Q: The target is a cupredoxin domain-containing protein from an Anaerolineales bacterium: MNRRQLWTGLVVACCWLCGCSAPLAARAVSLEVVGTDELRFEPAELTAPAGVTINLTFRNQGNLQHSFALLPEAADINLFTINQENFPGEIDTGQIDGGASFRLAIDSLDPGSYTYICLTPGHAAAGMVGTLLVEGQSR

The starting nanobody, numbered sequentially along its chain, is: QVQLVESGGGLVQAEGSLRLSCLVSGDNFEEYIPGWYRQAPGKQREFVARIFVNGGKNYADSVRGRFTISKDNSKKTLYLQMGSLQPEDTAVYYCRLWGERSYWGQGTQVTVSS

Predicted structure:
Amino acid sequence: MNRRQLWTGLVVACCWLCGCSAPLAARAVSLEVVGTDELRFEPAELTAPAGVTINLTFRNQGNLQHSFALLPEAADINLFTINQENFPGEIDTGQIDGGASFRLAIDSLDPGSYTYICLTPGHAAAGMVGTLLVEGQSR
Amino acid sequence: QVQLVESGGGLVQAEGSLRLSCLVSGDNFEEYIPGWYRQAPGKQREFVARIFVNGGKNYADSVRGRFTISKDNSKKTLYLQMGSLQPEDTAVYYCRLWGERSYWGQGTQVTVSS
């Protein structure tokens, strides 16, 4: 009787804690960004963990063409002349028609602050920019 | 289920030309951004060219003006016309479909001799 009570408490805790494999760290996260006729991204700030795939949905809610393009970290670009052909990064949806959406799987990024812009001429210079903060793994 | 098969690689002399093809089997070819990537021995895979869904094209600086990407939606085929080839273009060339996921071909070897 005494042995069973002590043993049951320890065994039960250990066995059910082995279900700790249940919450694998997210191998992917989903983010949504909306482009608007006000020449803005909504949201203008995003956060993702480092080391995961980012499943990005870009939704163009307005009538104008928009794109989602993620600059390389610390890129130096001219917002007045940047376009799809001279964009220095690889992450770019291309131009998306009004009312349409595009989904893009982005491989894991290093921790850092990344700017996203619209490559439709004039839109980034008008303020169609946002920030993706990729957070490093805690210790 | 999507499969990509590259063809058209081979050995060519410097300043020569090759045309690569990538035949895509499966659904939704038109919903992806098709592109070409390459990996030289001892280097990381690098971007070469891509064509966006509505026809825009983008090239790596090292190939701009020498290579031309195109596609045929009815044949589900991606092409890379490579001109003015140099020894540094020697690599395995991969086609990719990129969108809500990535699909990769097995690659085709391109070797440019001096």

A: All structures and binding outcomes here are computed predictions, with no experiment behind them.

Q: In the first trial, does p.Asn58Lys cost us anything in binding?

A: The binder's Asn58, in CDR2, hydrogen-bonds to the backbone of target Glu85. Replacing it brings a large predicted gain. Lys58 bonds to the backbone of target Phe87 instead, and its longer reach may suit this loop, although binder Arg50 loses some contact with target Gly89 and Glu90. This design becomes the incumbent, the one subsequent substitutions build on.

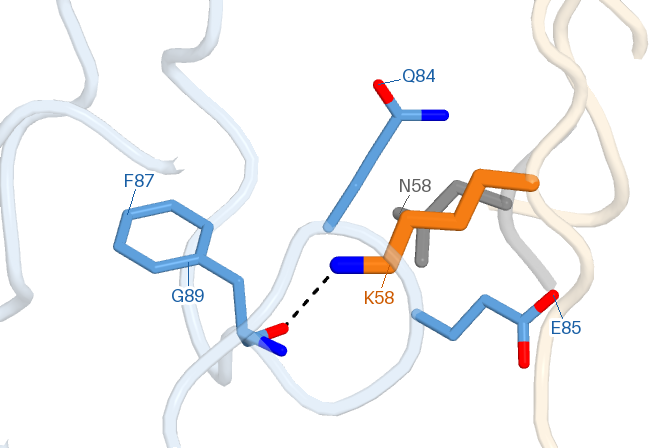
The p.Asn58Lys site with target Gln84, Glu85, Phe87 and Gly89, showing the old side chain in gray, the new in orange and target residues in blue. These views use one predicted model apiece and draw its polar contacts as dashes; the description keeps to bonds found in a majority of the models.

Q: Binder Arg50, in CDR2, hydrogen-bonds to the backbone of target Glu90. Does p.Arg50Leu make it bind better?

A: No, it is predicted to bind worse. Leu50 finds no lasting contact, and binder Asn54 loses its bond to the backbone of target Gln95. Leucine's side chain cannot donate a hydrogen bond, which probably matters here. The incumbent stays.

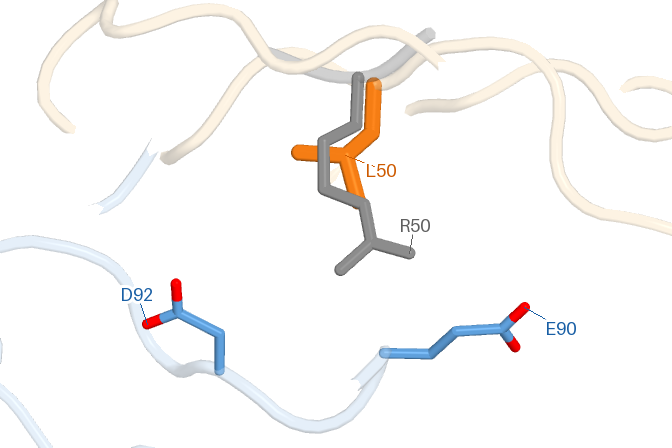
The p.Arg50Leu site with target Glu90 and Asp92.

Q: Will p.Arg50Tyr, replacing that same partner of target Glu90, let the binder engage more strongly?

A: No, less strongly in the prediction, so Arg50 stays. Tyr50 only grazes target Glu90, though binder Phe47 now rests against that residue. Both replacements suggest that this acidic spot prefers a flexible, positively charged donor.

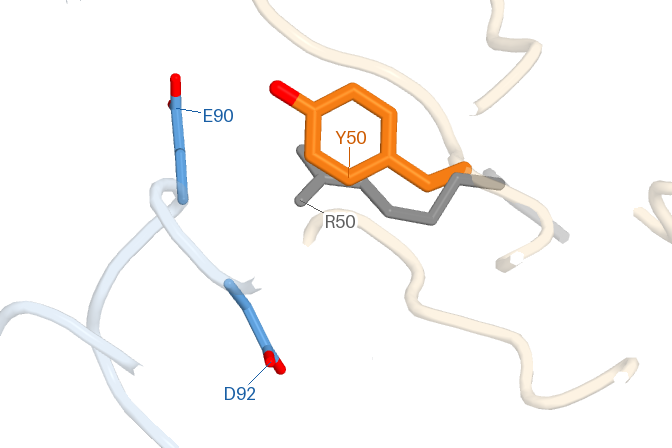
The p.Arg50Tyr site with target Glu90 and Asp92.

Q: Binder Gly99, in CDR3, pairs backbone to backbone with Ala105 in a target strand. How would p.Gly99Glu change the interaction?

A: It is predicted to weaken it greatly, and the incumbent stands. No reliable bound arrangement emerges, so there are no contacts to interpret. Possibly the close backbone pairing leaves too little room for glutamate.

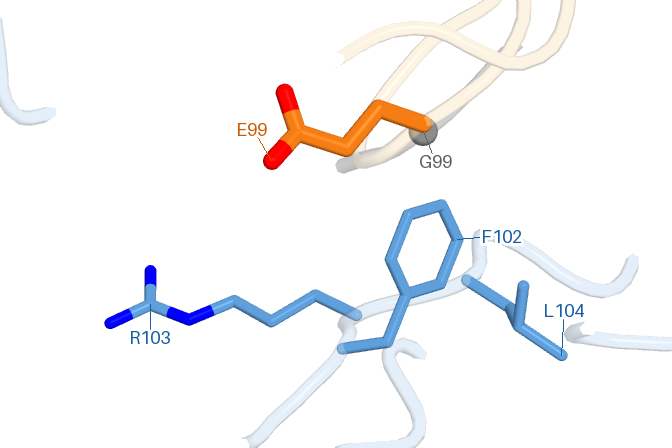
The p.Gly99Glu site with target Phe102, Arg103 and Leu104.

Q: Binder Ser102, in CDR3, has no consistent target contact. Should I prioritize p.Ser102Asn?

A: Yes, predicted binding rises, and this becomes the incumbent. Asn102 merely brushes target Asp107, so the benefit may be indirect. Binder Tyr37 gains a hydrogen bond to target Glu90, and binder Lys58 gains one to the backbone of target Gln84. Meanwhile, binder Trp98 shifts its packing from target Glu90 to Asp92, and binder Asn54 releases target Gln95.

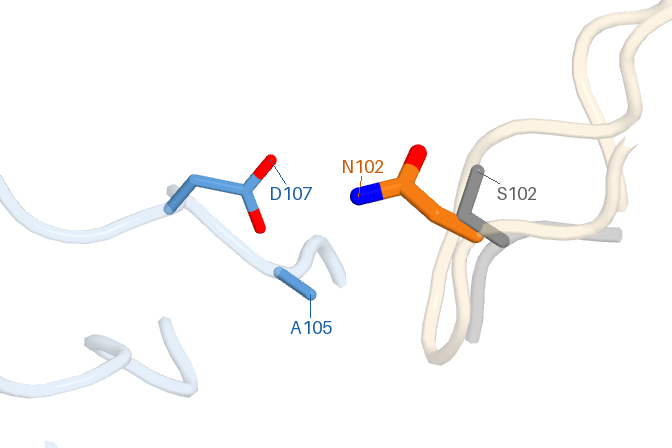
The p.Ser102Asn site with target Ala105 and Asp107.

Q: Binder Ile33, in CDR1, lies against target Thr93 and Phe102. Is p.Ile33Lys a gain, a loss or neutral?

A: A large predicted loss, so Ile33 stays. Lys33 trades that packing for a bond to the backbone of target Asp92, and binder Arg50 loses its bond to the backbone of target Glu90. A charged group probably substitutes poorly for nonpolar contact with an aromatic ring.

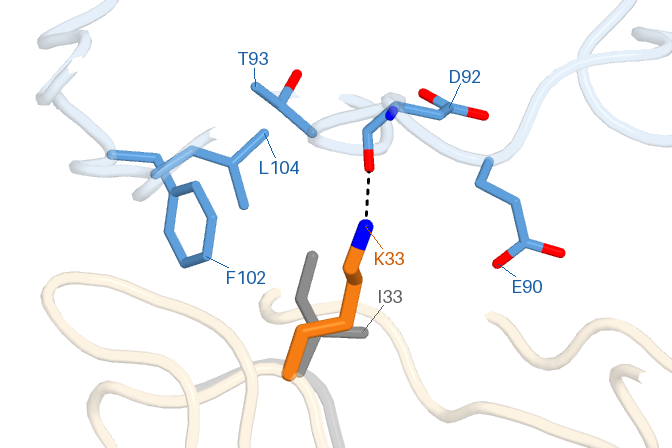
The p.Ile33Lys site with target Glu90, Asp92, Thr93, Phe102 and Leu104.

Q: This trial pairs p.Gly56Asp with p.Trp98Gln. Do they cost us any binding?

A: Binder Gly56, in CDR2, has no stable contact, while Trp98, in CDR3, sits against target Ile91, Asp92 and Leu104 and bonds to the backbone of Ala105. The pair gains predicted binding, and both enter the incumbent.

Asp56 lightly touches target Gln84 and Gln95. Gln98 bonds to the backbone of target Glu90 as binder Arg50 gives up that bond, and binder Asn102 now bonds to the backbone of target Ala105. These rearranged bonds may outweigh the lost packing, but neither substitution can be credited alone.

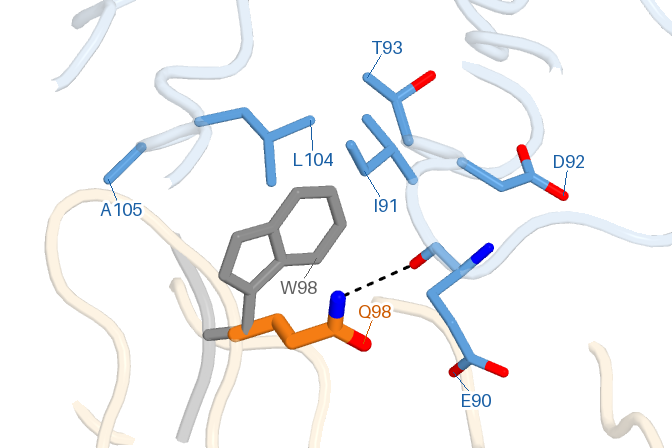
The p.Trp98Gln site with target Glu90, Ile91, Asp92, Leu104 and Ala105.

Q: Binder Gly99 still pairs with the backbone of target Ala105. Does p.Gly99Ser improve binding?

A: No, modelled binding is worse, and glycine stays. Ser99 keeps the pairing, touches target Phe102 and bonds to the backbone of target Arg103. However, target Glu90 loses its hydrogen bond to binder Tyr37 and its salt bridge to binder Arg50, while gaining other contacts with binder Arg50 and Arg96. The contacts don't clearly explain the drop, though both trials here suggest that a side chain disturbs the fit.

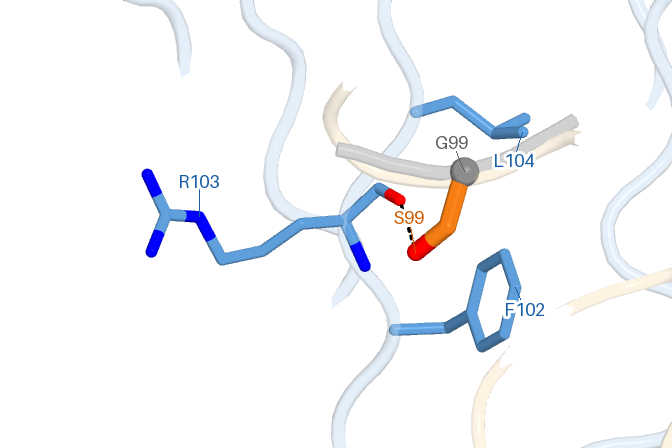
The p.Gly99Ser site with target Phe102, Arg103 and Leu104.

Q: Binder Lys57, in CDR2, just grazes target Glu85. Will p.Lys57Tyr make the binder engage more strongly?

A: No, about as strongly by prediction, and the incumbent stays. Tyr57 makes the same faint contact, so this position is probably peripheral. Added contacts from binder Arg50 to target Glu90 and binder Gln98 to target Leu104 bring no evident benefit.

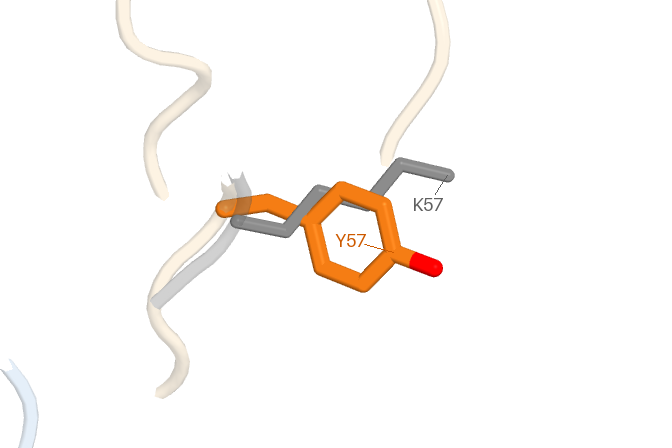
The p.Lys57Tyr site, with no target residue near enough to draw.

Q: How would p.Phe52His together with p.Glu100Met change the interaction?

A: Binder Phe52, in CDR2, nestles against target Gln84, Asp92, Thr93 and Gly94. Binder Glu100, in CDR3, lies against target Arg103 and pairs with its backbone. The substitutions are expected to weaken binding, so neither is kept.

His52 hydrogen-bonds to target Gln84 and the Asp92 backbone but leaves Thr93, while Met100 keeps both contacts with target Arg103. Binder Arg50 loses its salt bridge, and binder Lys58 loses contact with target Gln84 and Glu85. Either the more polar ring or the missing negative charge could be responsible.

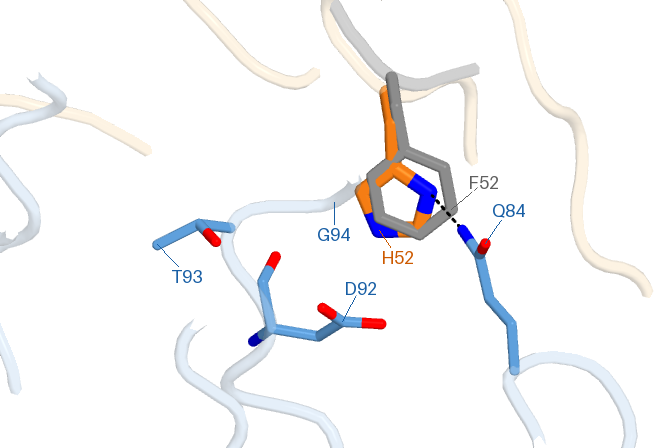
The p.Phe52His site with target Gln84, Asp92, Thr93 and Gly94.

Q: Binder Gln98 bonds to the backbone of target Glu90. Should I prioritize p.Gln98Ile?

A: There is no particular reason to, as predicted binding is about the same. Ile98 leans on target Glu90 instead, and that residue's salt bridge passes from binder Arg50 to Arg96. The exchanges may roughly balance. Gln98 stays.

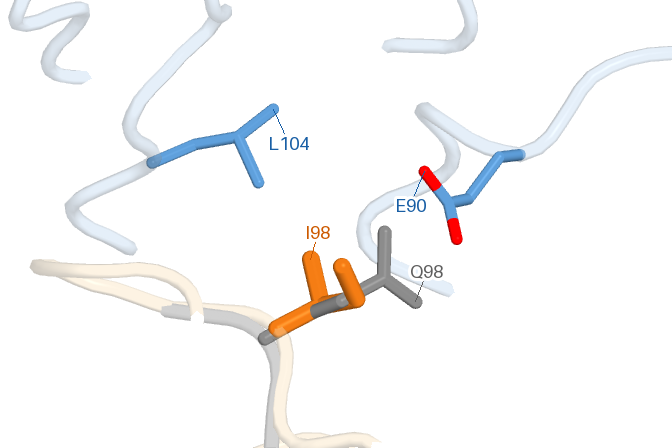
The p.Gln98Ile site with target Glu90 and Leu104.

Q: Binder Arg50 forms a salt bridge with target Glu90, and binder Asn102 bonds to the backbone of target Ala105. How would you label p.Arg50Asp with p.Asn102Asp: gain, loss or neutral?

A: A large computed loss, leaving the incumbent in place. Asp50 has no lasting contact, and Asp102 sits near the similarly charged target Asp107. Target Glu90 gains a salt bridge to binder Arg96 but loses its bond to binder Tyr37. Repulsion is plausible at both sites, though their shares cannot be separated.

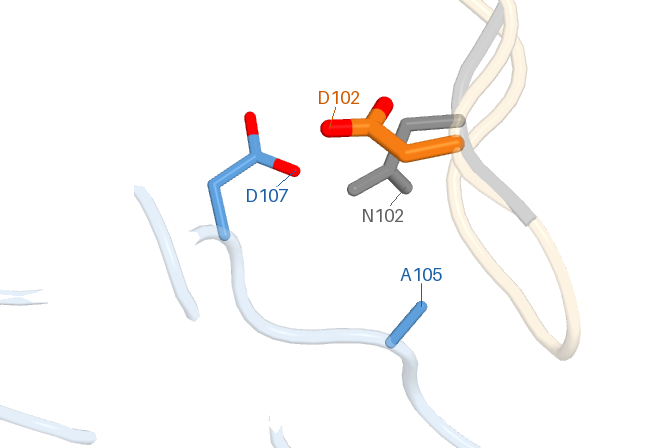
The p.Asn102Asp site with target Ala105 and Asp107.

Q: Binder Asp56 brushes target Gln84 and Gln95. Does p.Asp56Ser cost us anything?

A: No, predicted binding holds. Ser56 hydrogen-bonds to target Gln84 without a clear advantage, which suggests that the negative charge is dispensable here. The incumbent keeps Asp56.

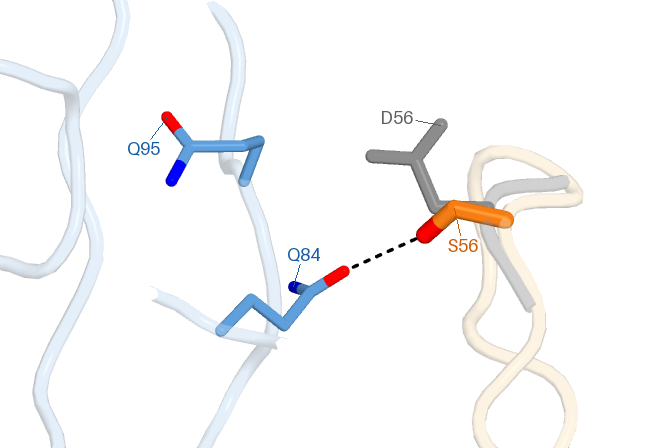
The p.Asp56Ser site with target Gln84 and Gln95.

Q: Binder Glu100 and Asn102 bond to the backbones of target Arg103 and Ala105, respectively. Does p.Glu100Leu with p.Asn102Ala make it bind better?

A: No, it is predicted to bind worse, and neither is kept. Leu100 still rests on target Arg103 but loses the backbone pairing, and Ala102 has no stable contact. Weaker attachment along this strand is the likely cause, despite a new salt bridge from binder Arg96 to target Glu90. Either substitution could contribute.

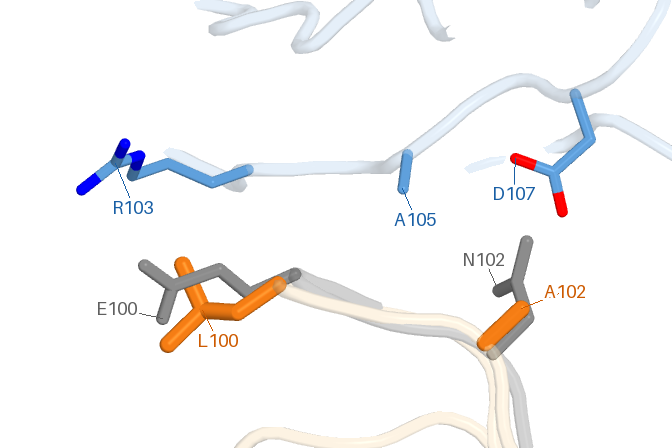
The p.Glu100Leu and p.Asn102Ala sites with target Arg103, Ala105 and Asp107.

Q: Binder Tyr59, in CDR2, hardly reaches target Glu85. Will p.Tyr59Phe strengthen engagement?

A: No, modelled binding is about as strong, and Tyr59 stays. Phe59 makes no consistent contact, so the hydroxyl probably contributes little.

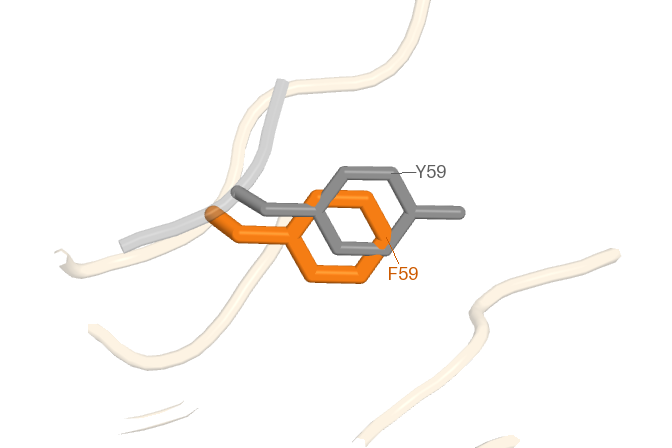
The p.Tyr59Phe site, with no target residue near enough to draw.

Q: Binder Phe52 covers target Gln84, Asp92, Thr93 and Gly94. How would p.Phe52Gln alone change the interaction?

A: It would weaken it greatly, by prediction, so Phe52 stays. Gln52 hydrogen-bonds to target Asp92 but retains packing only with Gly94. Binder Tyr37 and Arg50 lose their bonds to target Glu90, with the arginine turning to target Asp92. New contacts from binder Val53 and Asn54 apparently cannot replace the ring's broad surface.

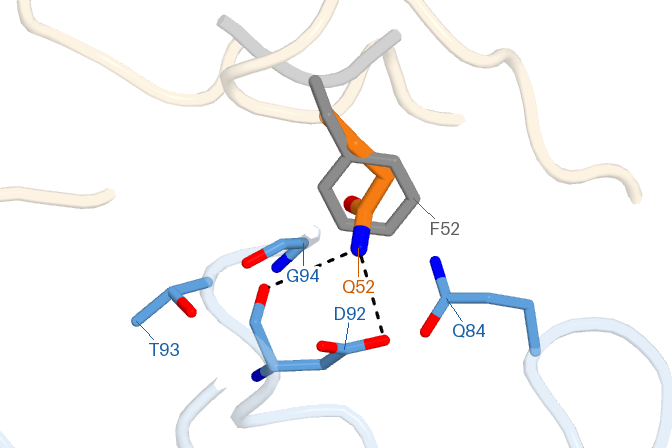
The p.Phe52Gln site with target Gln84, Asp92, Thr93 and Gly94.

Q: Should I prioritize p.Phe52Leu with p.Asn102Asp, replacing that same ring and the asparagine bonded to target Ala105?

A: No, predicted binding falls sharply, and the incumbent stands. Leu52 keeps the packing except with target Asp92, while Asp102 again sits near target Asp107. Binder Tyr37 and Arg50 lose their bonds to target Glu90, although binder Val53 gains contact with target Thr93. Reduced packing and charge repulsion may both matter.

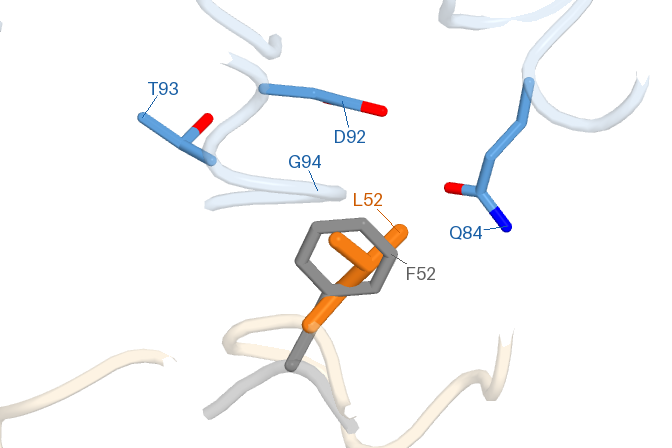
The p.Phe52Leu site with target Gln84, Asp92, Thr93 and Gly94.

Q: Binder Glu100 lies against target Arg103 and pairs with its backbone. Is p.Glu100Asp a gain, a loss or neutral?

A: Neutral in the prediction, so Glu100 stays. Asp100 keeps the pairing and forms a salt bridge with target Arg103. That may be offset at target Glu90, which loses its bond to binder Tyr37 and trades its salt bridge with binder Arg50 for other contacts.

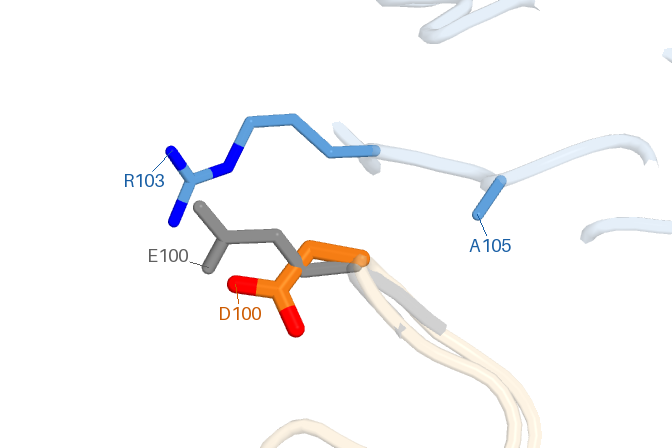
The p.Glu100Asp site with target Arg103 and Ala105.

Q: Which design is best overall?

A: The incumbent carrying p.Gly56Asp, p.Asn58Lys, p.Trp98Gln and p.Ser102Asn is predicted to bind far better than the start, with a confidently modelled interface. Its sequence is: QVQLVESGGGLVQAEGSLRLSCLVSGDNFEEYIPGWYRQAPGKQREFVARIFVNGDKKYADSVRGRFTISKDNSKKTLYLQMGSLQPEDTAVYYCRLQGERNYWGQGTQVTVSS

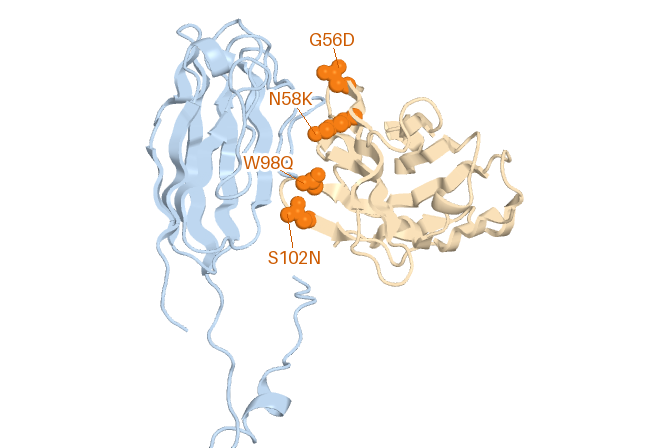
The final complex, with the target in pale blue, the binder in pale orange and side chains that differ from the start as orange spheres.

Q: What does this target want from a binder?

A: The predictions favor nonpolar packing, with binder Phe52 across target Gln84 and Asp92 to Gly94, and binder Ile33 and Val53 against target Phe102. Along the target's acidic loop they favor positive charges and hydrogen-bond donors. Binder Lys58 reaches the backbones of target Gln84 and Phe87, and the binder's framework Arg64 forms a salt bridge with target Glu85. Binder Arg50, Tyr37 and Gln98 hold target Glu90, although isoleucine does about as well at 98.

Along the target strand from Arg103 to Ala105, they favor backbone hydrogen bonding, with glycine at binder position 99, either acidic residue at 100 and asparagine at 102. Binder positions 56, 57 and 59 tolerate the alternatives tried.

The predictions argue against lysine at binder position 33, replacing Arg50 or Phe52, and adding a side chain at 99. Aspartate at binder position 102, close to target Asp107, also looks unfavorable, though it appears only alongside other substitutions.